Redesigning a minibinder against a response regulator receiver modulated serine phosphatase

The surface that the binder covered was largely helical, a patch of hydrophobic side chains accompanied by polar and charged ones. It belonged to a response regulator receiver modulated serine phosphatase from the Microgenomates group, and the sequence used may be a single domain of that protein.

Target sequence: MDEPTTPTLTSNPVSQQPSVTSSAEPKAATGKKVLIIEDDVFIRDLYEMQAKKMGYQVITADNGEEGINKAKANPPDLLLTDLMLPKLDGISIVKMFKSDPTLSKTSCLIITNLEDATKEKEALAVGASAYILKIKNTPSKVVEMFKNYI

Starting binder, 73 residues: GFLDRLARFARRFPMQGAYLLYRIASNPKLSPETRRQAEKLIREFRAKMPELGAQVAEAYREYLRRNGGKPPQ

The binder met this surface mainly through helices 2 and 4. Every structure and every effect on binding described here was a computational call, not a measurement. Each variant was built from, and compared with, the best design so far, called the template. Mutations were always in the binder, and target residues are marked as such.

Variant 1. The first variant combined Q16P and E51K. Q16, in helix 2, had rested against target I43, while E51, in helix 4, had hydrogen-bonded to target T138 and S140. The variant was predicted to bind far worse, and no reliable pose emerged. Proline can disrupt a helix and lysine cannot accept hydrogen bonds as glutamate does, so either mutation might have been responsible.

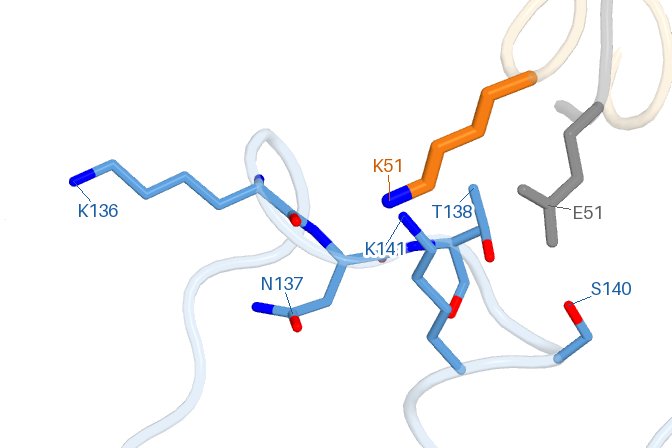
E51K laid onto the template's pose near target T138, S140 and K141, with the old side chain gray, the new one orange and target residues blue. Throughout, dashed lines are the polar contacts of just the one model drawn; the description keeps to bonds found in a majority of the models.

Variant 2. P14Q replaced a helix 2 proline that touched target I135. The modelled association was strongly disfavored relative to the template, and the binder could not be placed with confidence. Proline probably offered both a rigid backbone and a nonpolar ring for the isoleucine, neither of which glutamine supplies.

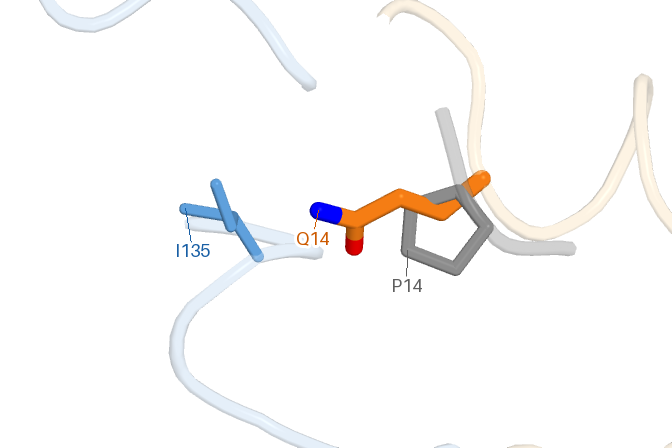
P14Q beside target I135.

Variant 3. E51K was tried alone, changing the partner of target T138 and S140. Its computed effect was to weaken binding greatly, again without a dependable pose. This mutation was therefore enough to account for variant 1. It likely removed a hydrogen-bond acceptor while bringing positive charge close to target K141.

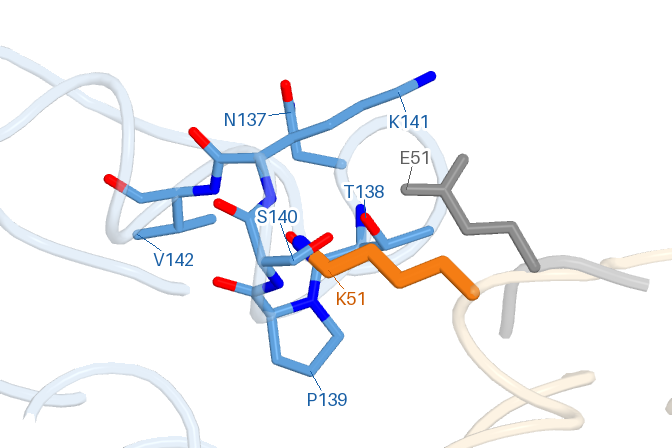
E51K laid onto the template's pose near target T138, S140 and K141.

Variant 4. E58R reversed the charge of a helix 4 residue that lay against target M49 and formed a salt bridge with target K53. Predicted affinity fell sharply, and the binder's position became uncertain. Arginine presumably turned an attraction to that lysine into a repulsion.

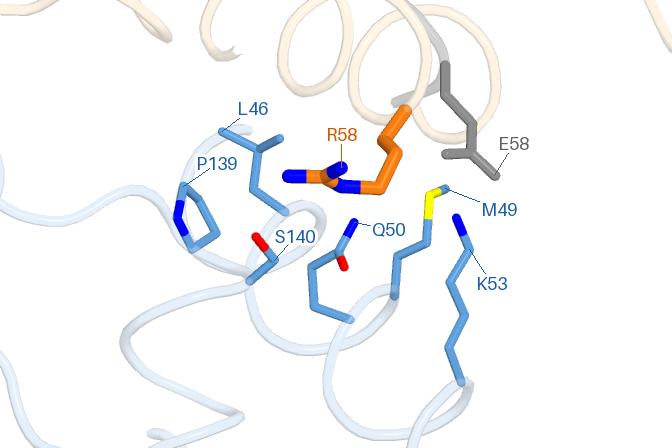
E58R laid onto the template's pose near target M49, Q50 and K53.

Variant 5. Y19M changed a helix 2 tyrosine that leaned on target F42. This variant was predicted to bind worse, so the starting design remained the template. Methionine still reached target F42, but the pose shifted. A flat aromatic ring may suit that phenylalanine better than a flexible chain does.

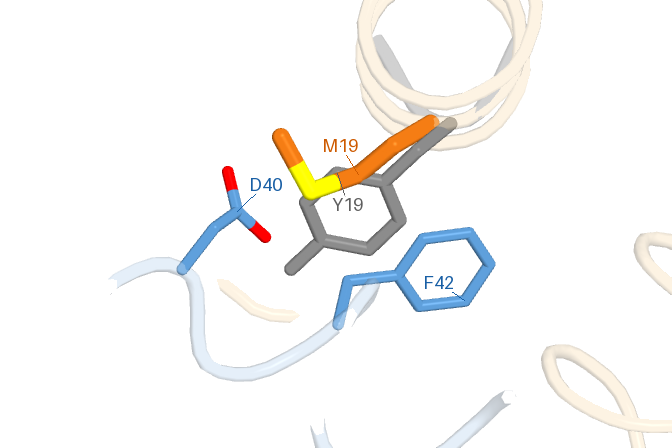
Y19M near target D40 and F42, with the old binder laid onto the new pose.

Variant 6. Y19W came together with A59L. Y19 had touched target F42, and A59, in helix 4, had faced target F42, L46 and M49. The computed association was strongly favored, and this variant became the template. W19 stayed against target F42, while L59 kept alanine's partners and also reached target D45. As the pose shifted, binder Y63 met target F42 and hydrogen-bonded to target D45, which lost its salt bridge with binder R66. Leucine plausibly filled the hydrophobic patch more completely, though the pairing left the credit unassigned.

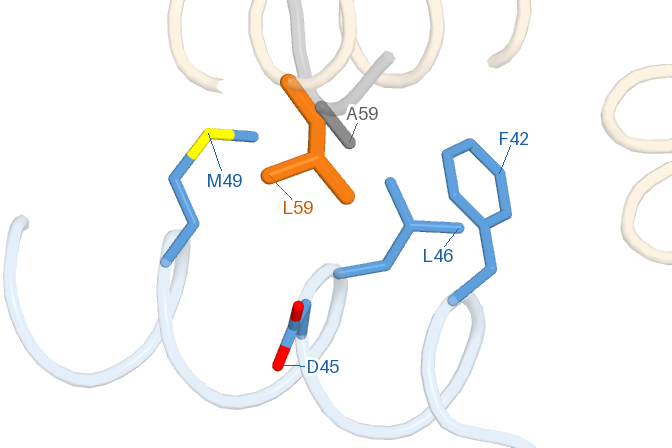
A59L among target F42, D45, L46 and M49.

Variant 7. W19Y restored tyrosine beside target F42, and L52F enlarged a helix 4 residue that contacted target P139. The predicted effect was much weaker binding, with no trustworthy pose. Phenylalanine might have crowded the proline, but this variant could not separate the two mutations.

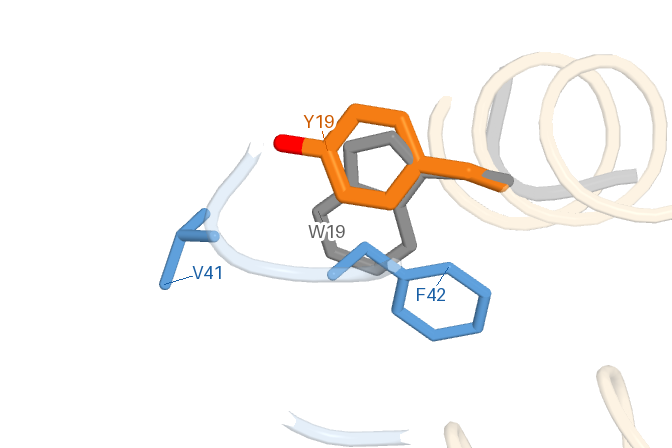
W19Y laid onto the template's pose near target V41 and F42.

Variant 8. Q55L altered a helix 4 glutamine that touched target Q50 and hydrogen-bonded to target S140, including its backbone. Expected affinity dropped steeply, and no convincing complex was found. Leucine's side chain cannot form hydrogen bonds, so it probably left the serine's polar groups without a partner.

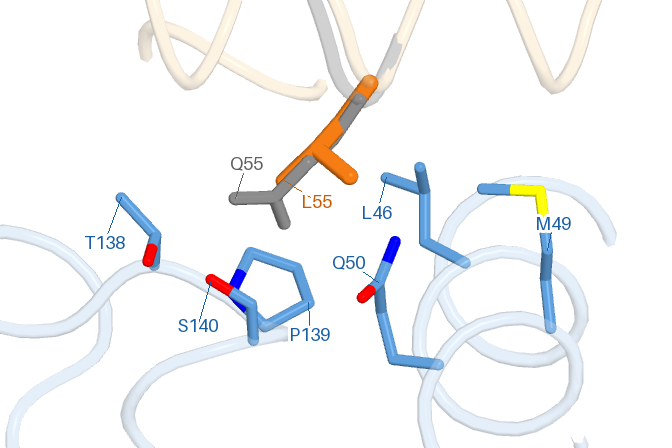
Q55L laid onto the template's pose near target Q50, P139 and S140.

Variant 9. L52F was tested by itself, at the contact with target P139. The variant was predicted to bind far worse, and its placement was unresolved. This mutation was thus sufficient to explain variant 7. The space beside the proline seemed to fit leucine but not a larger, rigid ring.

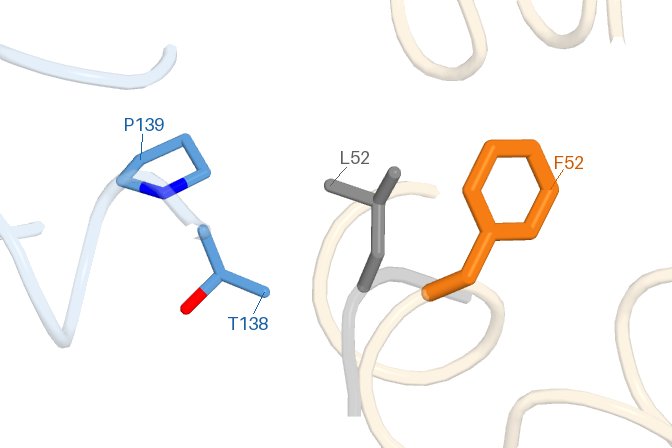
L52F laid onto the template's pose near target T138 and P139.

Variant 10. Q55H and L59R changed the hydrogen-bond partner of target S140 and the leucine lying against target F42, D45, L46 and M49. The modelled association was heavily disfavored, with no credible pose. Histidine may have missed glutamine's bonding geometry, and arginine would have put a charge among mostly nonpolar neighbors. Neither effect was isolated.

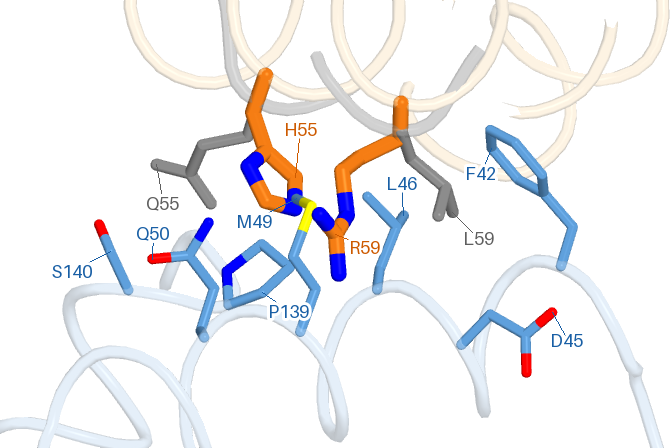
L59R and Q55H laid onto the template's pose near target F42, L46, M49, Q50 and S140.

Variant 11. M15Q was paired with L59S. M15, in helix 2, had spanned target I43, L46, K134 and P139, while L59 covered the patch around target L46 and M49. The computed effect was to weaken binding severely, leaving the pose in doubt. Both mutations made hydrophobic contact residues polar, so either or both could have been costly.

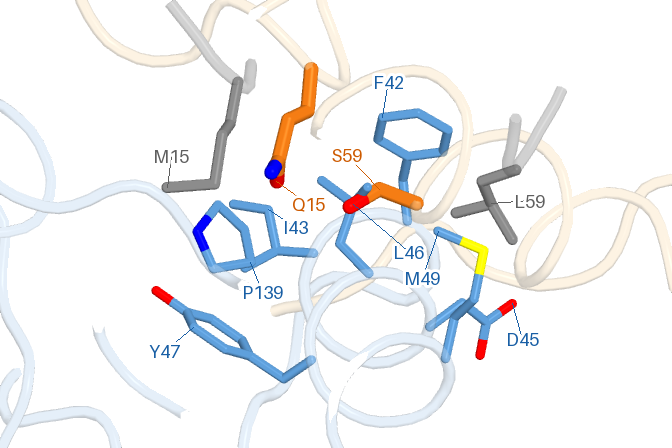
L59S and M15Q laid onto the template's pose near target F42, I43, L46, M49 and P139.

Variant 12. W19L removed the aromatic ring beside target F42. E51R accompanied it, replacing a glutamate that in this template formed a salt bridge with target K141 as well as hydrogen bonds to target T138 and S140. Predicted affinity fell a long way, and the binder found no well-defined position. The charge reversal resembled E51K and was a likely cause, although losing the ring may have contributed.

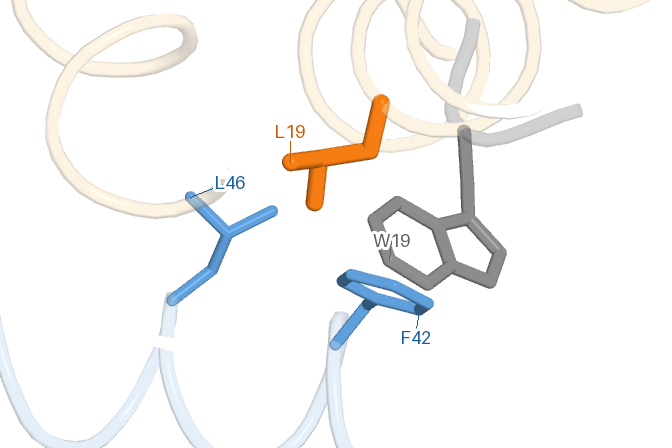
W19L near target F42 and L46.

Variant 13. F13Y added a hydroxyl to a binder loop residue that rested against target N113. The variant was predicted to bind much worse. Tyrosine still touched the asparagine, but the pose moved, separating binder P14 from target I135, binder E51 from target K141 and binder Y63 from target F42. Accommodating the hydroxyl may have displaced the binder, at a cost spread across the interface.

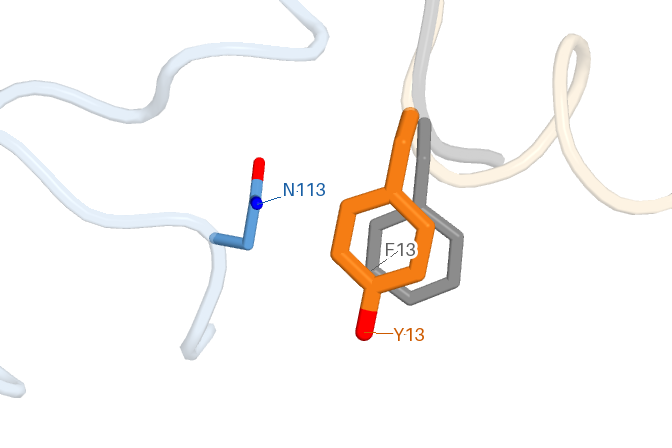
F13Y beside target N113, with the old binder laid onto the new pose.

Variant 14. E51K and E58L replaced the glutamates paired with target K141 and K53, respectively. The computed association was far less favorable than the template's, and no reliable pose was obtained. Neither new residue could keep its salt bridge. Because E51K alone had been so damaging, little could be inferred about leucine at position 58.

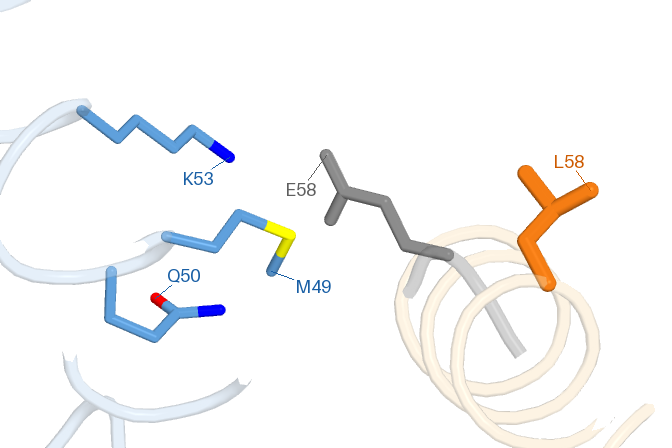
E58L near target M49, Q50 and K53.

Variant 15. W19Y and L59F changed two residues that touched target F42, the second also contacting target D45, L46 and M49. Their predicted effect was to weaken binding markedly, with no confident placement. Phenylalanine may have been too bulky for the space leucine occupied, though it was not tested alone.

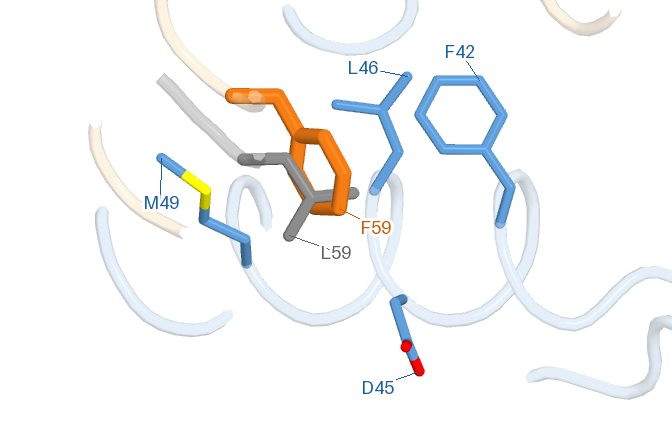
L59F among target F42, D45, L46 and M49.

Variant 16. Y60W enlarged a helix 4 residue that had touched target F42 in the starting design but made no consistent target contact in the template. Predicted affinity rose, and this variant became the template. The pose shifted, yet tryptophan made no lasting contact with the target either. The contacts did not explain the gain, which may have come indirectly from packing within the binder.

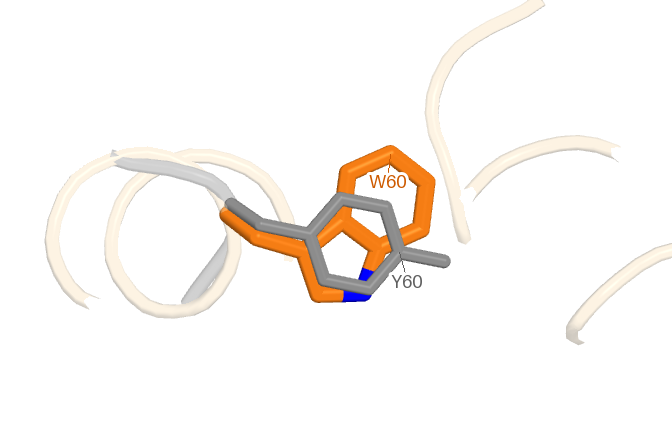
Y60W, with no target residue close enough to be drawn.

Variant 17. W19M and Q55H replaced the ring against target F42 and the glutamine that now hydrogen-bonded to both target T138 and S140. The variant was predicted to bind far worse and lacked a dependable pose. Methionine at 19 had been unfavorable before, and histidine may have fitted the hydrogen bonds poorly, but their shares remained unknown.

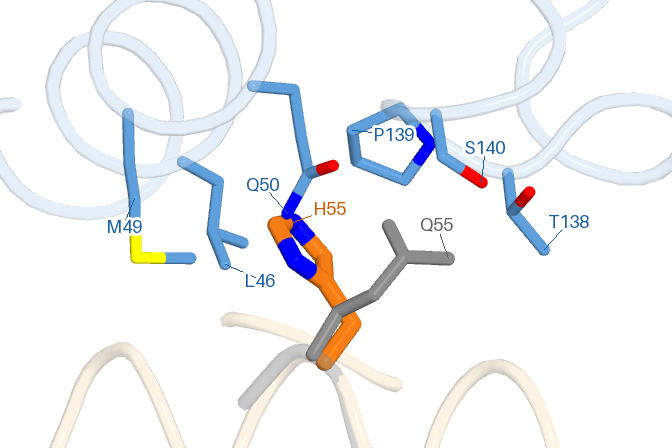
Q55H laid onto the template's pose near target Q50, T138 and S140.

Variant 18. W19Y was made alone, at the contact with target F42. The modelled association was favored over the template, and the mutation was kept. Tyrosine retained the same partner, so the contacts offered no clear reason, though the smaller ring may have fitted more comfortably. In hindsight, this suggested that A59L drove the gain in variant 6 and that L59F caused the loss in variant 15, with the caveat that those variants lacked W60.

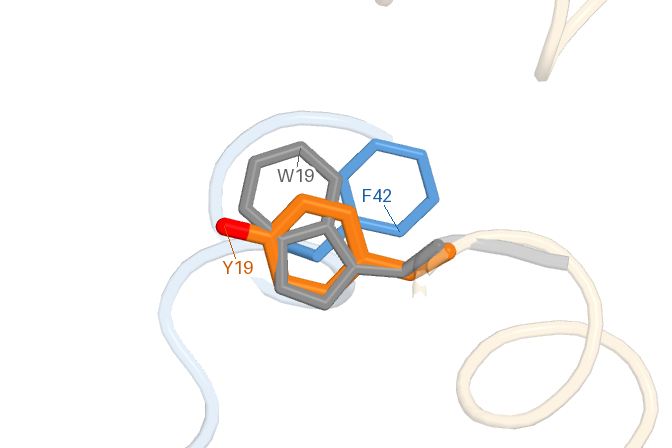
W19Y beside target F42.

Variant 18 was the best design overall. It differed from the start only by A59L and Y60W, was predicted to bind far better, and had a confidently modelled interface.

Final binder: GFLDRLARFARRFPMQGAYLLYRIASNPKLSPETRRQAEKLIREFRAKMPELGAQVAELWREYLRRNGGKPPQ

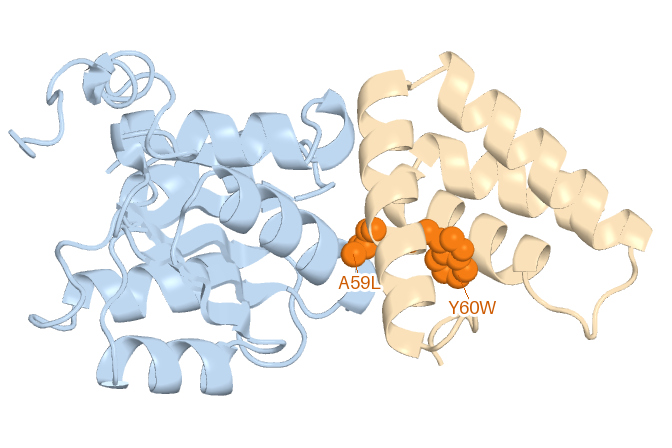
The final complex, with the target pale blue, the binder pale orange and the side chains that differ from the start shown as orange spheres.

The predictions favored close hydrophobic cover of target F42, I43, L46, M49 and P139. On the binder, that meant leucine at 59 and 52 and an aromatic ring at 19, preferably tyrosine. Binder M15, Q16, V56 and Y63 completed this cover, with Y63 also hydrogen-bonding to target D45, though none was changed on its own. Proline at 14 and phenylalanine at 13 were preferred against target I135 and N113, and tryptophan at 60 helped without a steady contact.

Around that patch, the predictions favored glutamates at binder positions 51 and 58, facing target K141 and K53, and glutamine at 55 to hydrogen-bond with target S140. They argued against positive charge at 51 or 58, leucine at 55, a bulky ring at 52 and added polarity at 13 or 14. Less certainly, since these came only in pairs, they also disfavored polar residues at 15 and polar, charged or aromatic ones at 59.